A site built around a pair of cysteines poses a mixed chemical problem: polar side chains and exposed backbone lie among nonpolar groups, and a binder must cover the greasy parts while replacing the water it strips from the rest. The target here is a bacterial heavy metal transport/detoxification protein, and the binder is an antibody Fv. All structures and binding effects are computed, not measured, and may be mistaken.

Target: MPSVTVKGMSCNHCKMSVTKAVAGVSGVKDVDVSLEKGEAAWTESAPVDVDAVKAAIRKAGFDVE

Starting design: VH: EVQLVESGGGLVQPGGSLRLSCAASGFTFSDYLMNWVRQAPGKGLEWVGQILNKKNNSTTHYAESVKGRFTISRDDSKNSLYLQMNSLKTEDTAVYYCARHDVDGGKDFYWGQGTTVTVSS VL: DIVMTQTPLSLSVTPGQPASISCKSSQSLLASFGKNFLNWVLQKPGQSPQRLIYEASNRDSGVPDRFSGSGSGTDFTLKISRVEAEDVGVYYCMQVFRLFTFGQGTKLEIK

Backbone model:
Amino acid sequence: MPSVTVKGMSCNHCKMSVTKAVAGVSGVKDVDVSLEKGEAAWTESAPVDVDAVKAAIRKAGFDVE
Amino acid sequence: EVQLVESGGGLVQPGGSLRLSCAASGFTFSDYLMNWVRQAPGKGLEWVGQILNKKNNSTTHYAESVKGRFTISRDDSKNSLYLQMNSLKTEDTAVYYCARHDVDGGKDFYWGQGTTVTVSS
Amino acid sequence: DIVMTQTPLSLSVTPGQPASISCKSSQSLLASFGKNFLNWVLQKPGQSPQRLIYEASNRDSGVPDRFSGSGSGTDFTLKISRVEAEDVGVYYCMQVFRLFTFGQGTKLEIK
Repeated sequence: MPSVTVKGMSCNHCKMSVTKAVAGVSGVKDVDVSLEKGEAAWTESAPVDVDAVKAAIRKAGFDVE
Repeated sequence: EVQLVESGGGLVQPGGSLRLSCAASGFTFSDYLMNWVRQAPGKGLEWVGQILNKKNNSTTHYAESVKGRFTISRDDSKNSLYLQMNSLKTEDTAVYYCARHDVDGGKDFYWGQGTTVTVSS
Repeated sequence: DIVMTQTPLSLSVTPGQPASISCKSSQSLLASFGKNFLNWVLQKPGQSPQRLIYEASNRDSGVPDRFSGSGSGTDFTLKISRVEAEDVGVYYCMQVFRLFTFGQGTKLEIK
């Protein structure tokens, strides 16, 4: 399952915001955001541009590795 | 009523270690995020670090200034929060507060009374 | 890191007069579901900090009506409509959007 590391997620609002951001990227099907792992993971219905995922998360206000 | 009581402060030499405790009562401790915040003499508030609630496996986050030197832990069976401070520097001199907030944001936020740490030769 | 900038850093106010404190963040604190993750905290002389305003505009229990918070996104304001002697202390804005960061503090004094 492809994933990215998202820094500083500590609250439920973080999960909601990052989930929405990742789900909006072309080809993303299902999103799983984990506060304990500090990760956003997804499944793909078509090829996904990971840089677009990272950009969406940054636009939502979160740092990505 | 919510109460947070810090203890364990004292005088320590640079390079030394100290362990702070925060005793919690009046709420379900394991449901809440806990923070350490410090205030150097005559200065403003500075966030030190955070530990997530039990549901999120008590994951920790730290300010860059303390990473690698400080460790936050919790014991939910004892309603207690801890701060292990190693390799102490004079700039760590401060009053240390524990603070509670809920996982839904900053809506439910309570402060302890503070404990004083002095790092001096 | 989200940087919080307060202005002014010091206020001297005649009792009964209004006071206004500005807080600006280096990024938006407005979550996608419409809440601003910005709190105001008051530290009275010799005391620990206490919550004053949460989510930019909601007064904590027991906070007098003369305190009001406003703003959204990156620009926030705390207003005291009529300053009283008991309002003396240092006011901090703090972001709780992503971990915590505090503004520098604004010291309120009575002249």

HC and LC mark the antibody's heavy and light chains, each numbered sequentially; residues without a chain label belong to the target. Each variant is made from, and compared with, the best design so far, called the template.

Q: HC Leu33, in CDR-H1, only grazes target Ser10 and Cys11. What does HC Leu33Thr do?

A: Predicted binding is about level, and the template stays. Threonine makes no lasting contact, while hydrogen bonds from CDR-H3 rearrange around Asn12 and His13. The leucine probably contributes little.

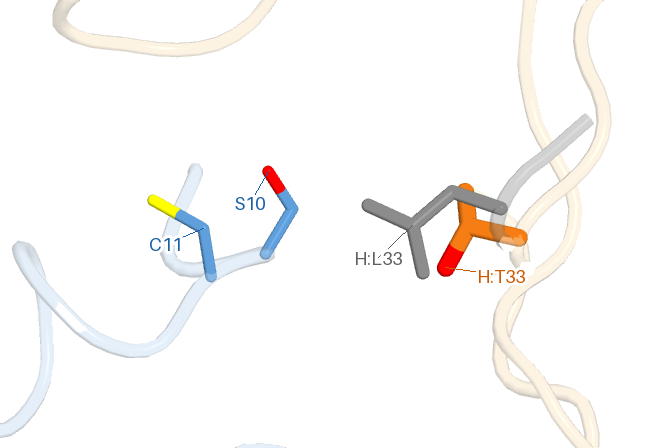
HC Leu33Thr beside target Ser10 and Cys11, with the old side chain gray, the new one orange and target residues blue. These views use one predicted model apiece and draw its polar contacts as dashes; only those that persist from model to model count as bonds in the text.

Q: LC Arg98, in CDR-L3, lies against Gly8 and Phe62, hydrogen-bonds to the Gly61 backbone and forms a salt bridge with Asp63. How does LC Arg98Tyr fare?

A: It is a far poorer predicted binder, with no reliable pose. Tyrosine offers a broad packing surface but no positive charge, so losing the salt bridge is a likely cause.

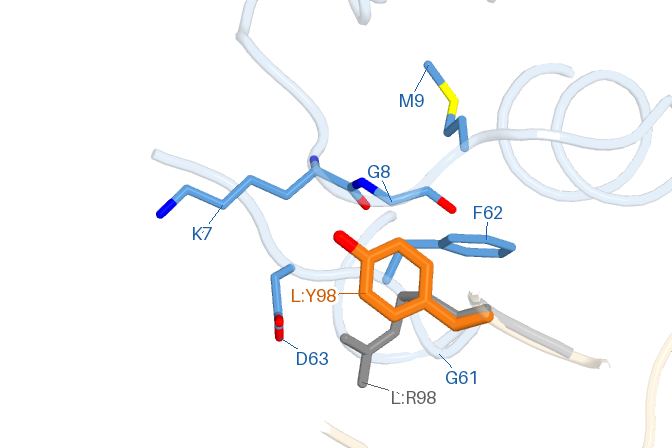
LC Arg98Tyr laid onto the template's pose, near target Gly8, Gly61, Phe62 and Asp63.

Q: What about LC Arg98His, at the same contact with Gly8, Gly61, Phe62 and Asp63?

A: This swap is predicted to diminish binding sharply, and its placement is uncertain. Histidine is shorter and mostly neutral, suggesting that arginine's reach and charge matter. The arginine stays.

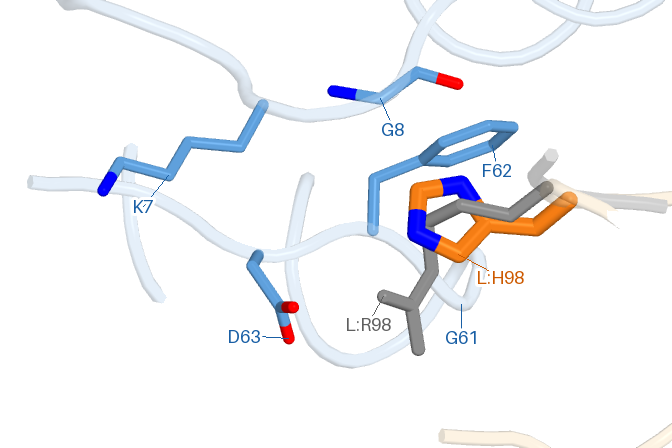
LC Arg98His near target Gly8, Gly61, Phe62 and Asp63.

Q: HC Asn56, in CDR-H2, touches Leu35, while LC Phe33, in CDR-L1, rests on His13 and Met16. What follows from HC Asn56Asp/LC Phe33Asp?

A: The variant is far inferior by the score and is dropped. No dependable pose emerges. Removing water from a new carboxylate could be costly, but neither swap can be blamed individually.

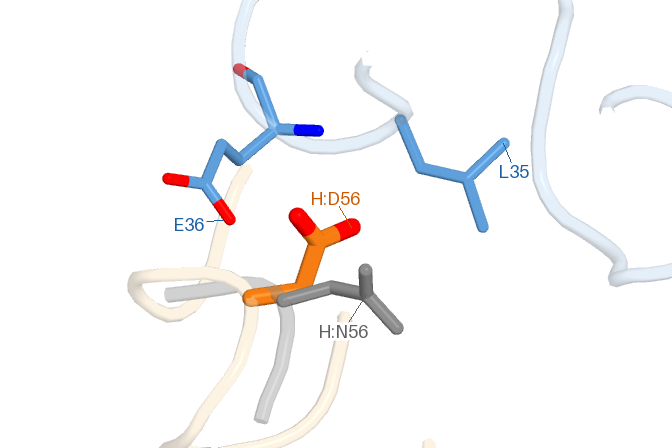
HC Asn56Asp laid onto the template's pose, beside target Leu35 and Glu36.

Q: In CDR-H3, HC Asp104 hydrogen-bonds to Asn12 and HC Gly105 brushes Cys11. What is the effect of HC Asp104Asn/Gly105Ser?

A: Together they are predicted to destabilize the complex greatly, leaving its geometry unresolved and the template unchanged. Losing a charged acceptor, restricting a flexible backbone, or both may be responsible.

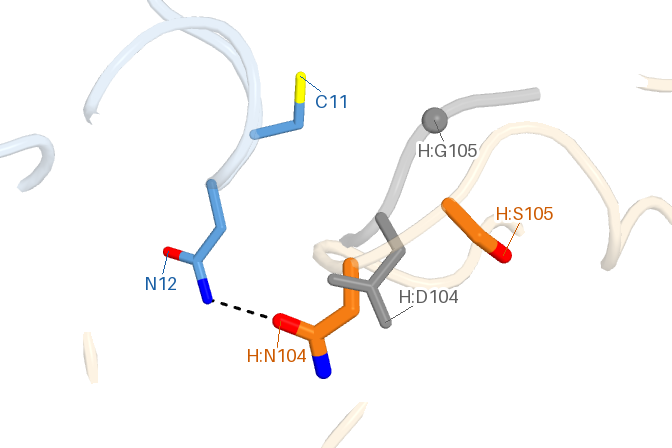
HC Asp104Asn/Gly105Ser beside target Cys11 and Asn12.

Q: HC His101, in CDR-H3, has no persistent target contact, and LC Phe37, in CDR-L1, leans on His13. How does HC His101Glu/LC Phe37Tyr compare?

A: A much poorer predicted binder results, and it is set aside. Without a trustworthy pose, contacts cannot explain the loss or divide it between the swaps.

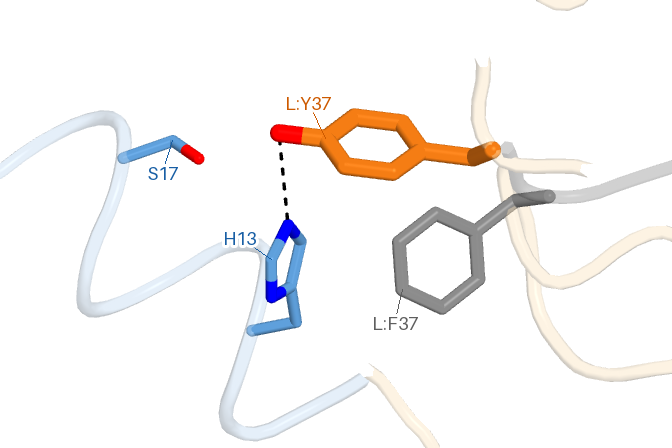
LC Phe37Tyr, from the paired variant, near target His13 and Ser17.

Q: LC Phe97, in CDR-L3, nestles against His13, Gly61 and Phe62, and its backbone hydrogen-bonds to His13. What does LC Phe97Tyr change?

A: By the score, very little, so phenylalanine remains. Tyrosine keeps the His13 and Phe62 contacts and bonds to the Ala60 backbone. Its Gly61 contact goes, as do HC Val103 packing with Cys11 and the LC Ser32 bond to Ser17, so gains and losses may cancel.

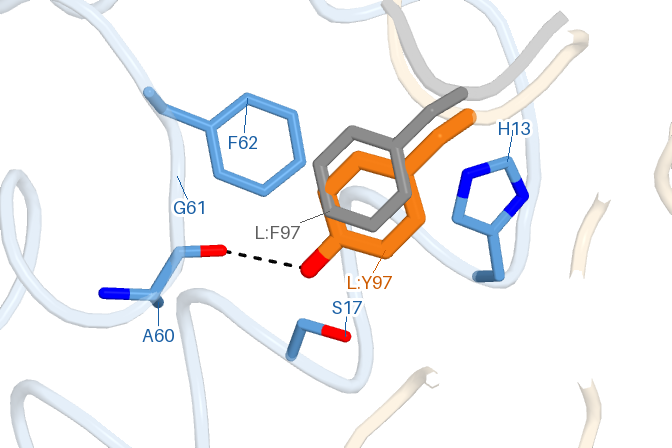
LC Phe97Tyr among target His13, Ser17, Ala60, Gly61 and Phe62.

Q: What happens with LC Phe37Tyr alone, where the old ring meets His13?

A: It is predicted to boost binding and becomes the template. The ring still meets His13, while HC Val103 loses contact with Cys11 and LC Arg98 with Gly8, so the contacts do not explain the gain. The earlier paired loss now points to HC His101Glu, alone or in combination.

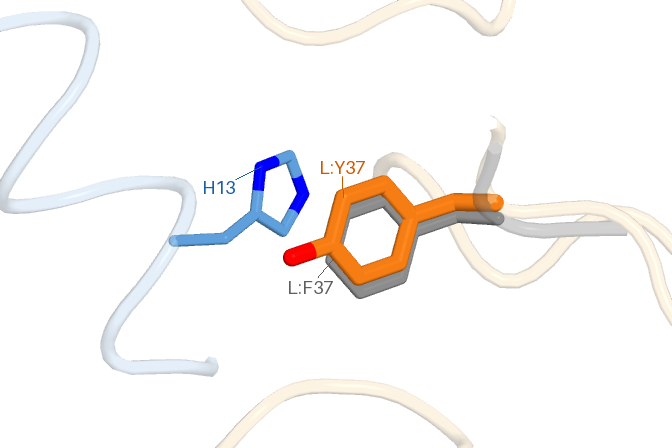
LC Phe37Tyr beside target His13.

Q: With LC Tyr37 lying against His13, how does LC Tyr37Glu do?

A: Binding is predicted to diminish steeply, and no pose is convincing. Tyrosine stays. Since both phenylalanine and tyrosine pack here, His13 seems to suit an aromatic neighbor better than a flexible acid.

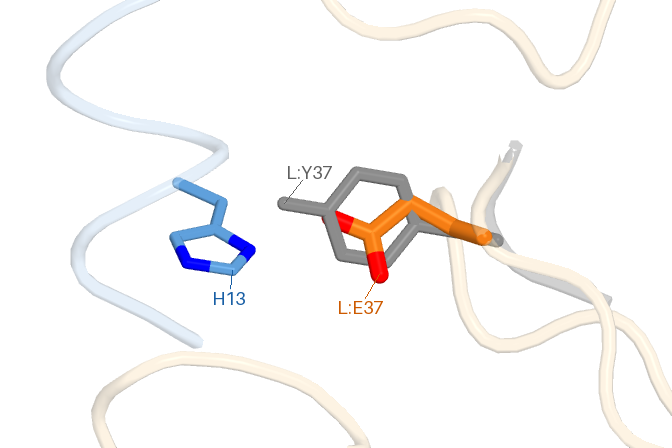
LC Tyr37Glu beside target His13.

Q: HC Asn56 contacts Leu35, and LC Leu99, in CDR-L3, covers Gly8. What comes of HC Asn56Arg/LC Leu99Glu?

A: The pair is far inferior by the score, cannot be placed reliably and is discarded. Both swaps bring charge to uncharged packing contacts, and either might carry the penalty.

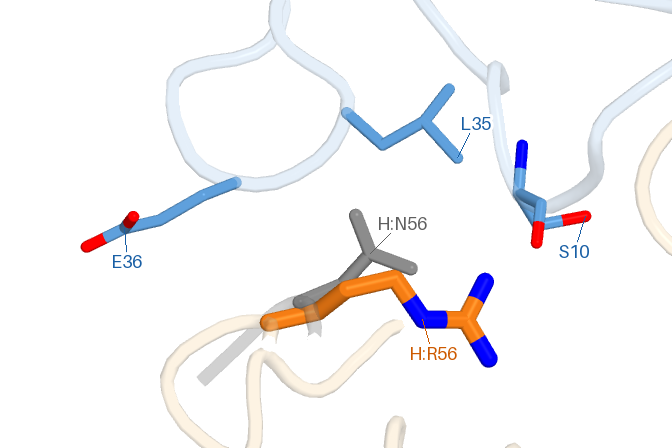
HC Asn56Arg laid onto the template's pose, near target Ser10, Leu35 and Glu36.

Q: In the current template, LC Phe33 touches Met16. What does LC Phe33Asp do by itself?

A: It gives a better predicted binder and is carried forward. Aspartate still touches Met16, LC Ser32 gains packing and a backbone hydrogen bond with Ser17, and LC Gln27 settles against Gly61. A smaller side chain may let CDR-L1 sit closer. This casts suspicion on HC Asn56Asp in the earlier pairing, although that template also lacks LC Tyr37.

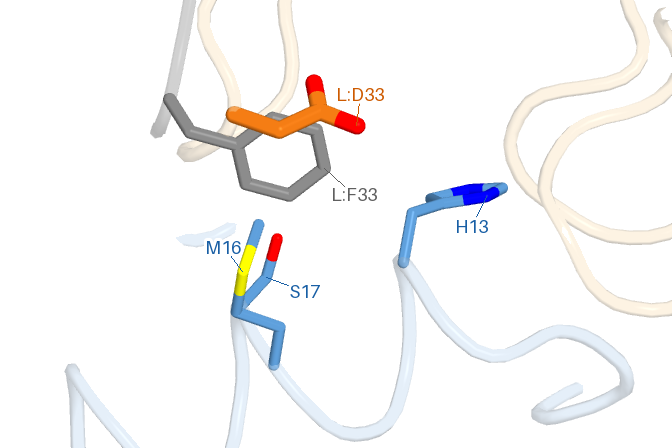
LC Phe33Asp near target His13, Met16 and Ser17.

Q: HC Asn57, in CDR-H2, touches and hydrogen-bonds to Glu36; LC Ser32, in CDR-L1, bonds to Ser17 and lies against it and Lys20. How does HC Asn57Gly/LC Ser32Val turn out?

A: The pair is predicted to stabilize the complex, and both swaps enter the template. Glycine hardly reaches Glu36, while valine spans Met16, Ser17 and Lys20, and LC Asp33 leaves Met16. Nonpolar coverage of the helix may outweigh the lost hydrogen bonds, though glycine's flexibility could also contribute.

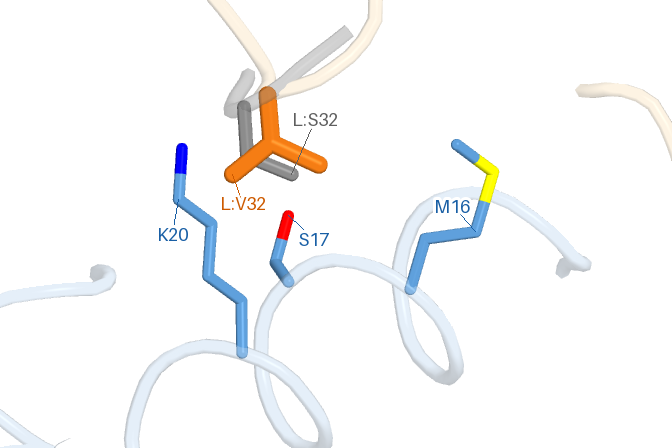
LC Ser32Val beside target Met16, Ser17 and Lys20.

Q: HC Gln50, in CDR-H2, hydrogen-bonds to Ser10, and LC Val32 covers Met16, Ser17 and Lys20. Where does HC Gln50His/LC Val32Asn stand?

A: It is far inferior by the score, so the template holds. Histidine only skims Ser10, and asparagine keeps just Ser17. Framework residue HC His61 also loses packing with Gly8, and HC Val103 with Asn12. The missing bond, the thinner packing or both could account for this.

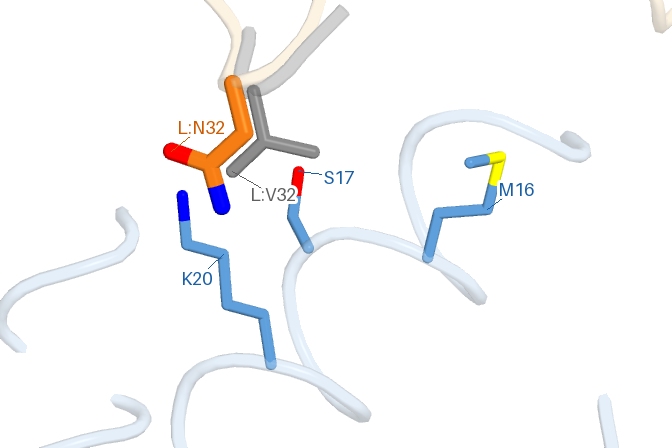
LC Val32Asn beside target Met16, Ser17 and Lys20.

Q: HC Val103, in CDR-H3, sits against Cys11 and Asn12 and shares a backbone-to-backbone hydrogen bond with Asn12. What about HC Val103Asp?

A: Predicted binding is essentially unchanged, and valine is kept. The backbone bond survives, although the packing and the HC Asp104 bond to Asn12 disappear. The main chain may matter more than the side chain here.

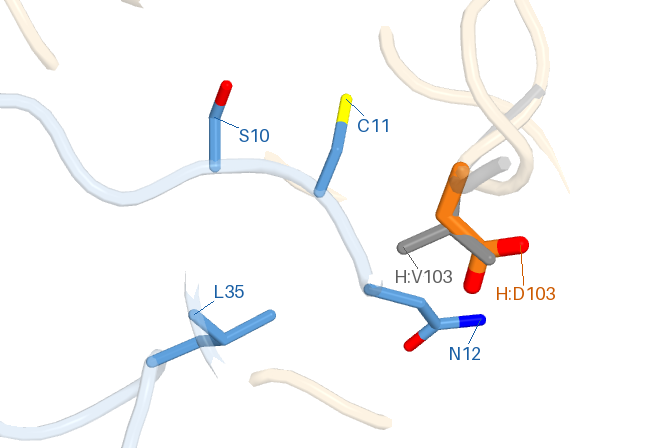
HC Val103Asp near target Ser10, Cys11, Asn12 and Leu35.

Q: LC Phe97 holds its ring against His13, Gly61 and Phe62. What does LC Phe97Lys bring?

A: It is predicted to destabilize the complex severely and is not kept. The backbone bond to His13 persists, but the ring's packing vanishes, along with the LC Gln27 bond to Gly61 and LC Ala31 contact with His13. New contacts from LC Val96 to His13 and LC Arg98 to Gly61 apparently cannot compensate. As tyrosine is tolerated, an aromatic ring is the likely requirement.

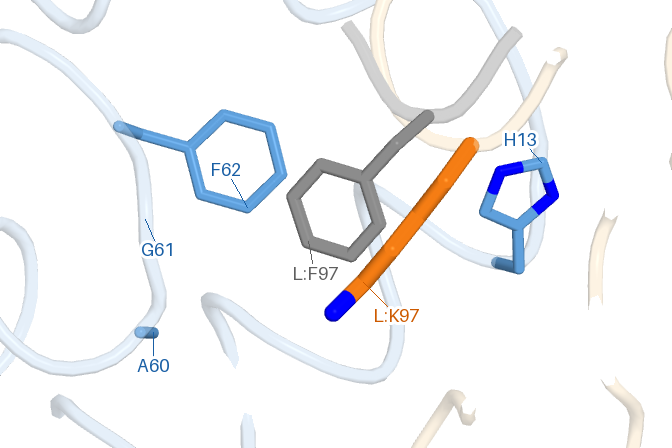
LC Phe97Lys among target His13, Ala60, Gly61 and Phe62.

The best design overall carries HC Asn57Gly and LC Ser32Val/Phe33Asp/Phe37Tyr, and is a far better predicted binder than the start.

Final design: VH: EVQLVESGGGLVQPGGSLRLSCAASGFTFSDYLMNWVRQAPGKGLEWVGQILNKKNGSTTHYAESVKGRFTISRDDSKNSLYLQMNSLKTEDTAVYYCARHDVDGGKDFYWGQGTTVTVSS VL: DIVMTQTPLSLSVTPGQPASISCKSSQSLLAVDGKNYLNWVLQKPGQSPQRLIYEASNRDSGVPDRFSGSGSGTDFTLKISRVEAEDVGVYYCMQVFRLFTFGQGTKLEIK

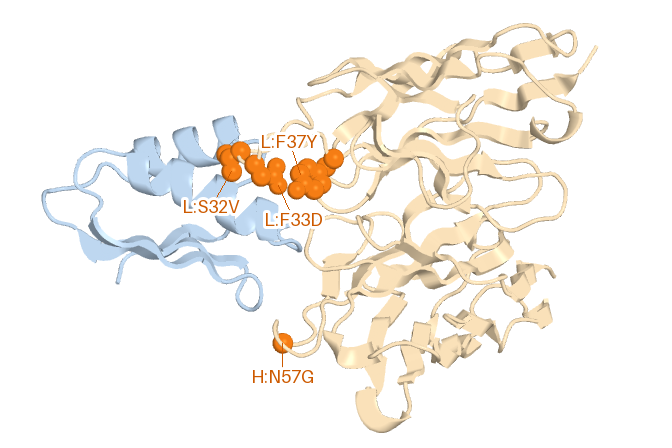
The whole final complex, with the target pale blue, the binder pale orange and side chains that differ from the start as orange spheres.

For this target, the predictions favor aromatic rings around His13: tyrosine at LC 37, and phenylalanine or tyrosine at LC 97. They favor arginine at LC 98, reaching Asp63, and aspartate over phenylalanine at LC 33, at least alongside LC Tyr37. Paired swaps give more tentative support to valine at LC 32 against the helix, glycine at HC 57, and glutamine at HC 50 bonding to Ser10. HC 33 and HC 103 tolerate the swaps tried. The changes to avoid are replacing the rings at LC 37 or LC 97 with charged chains, removing the arginine and, less certainly, adding charge at HC 56, HC 101 or LC 99 or altering HC Asp104 and HC Gly105.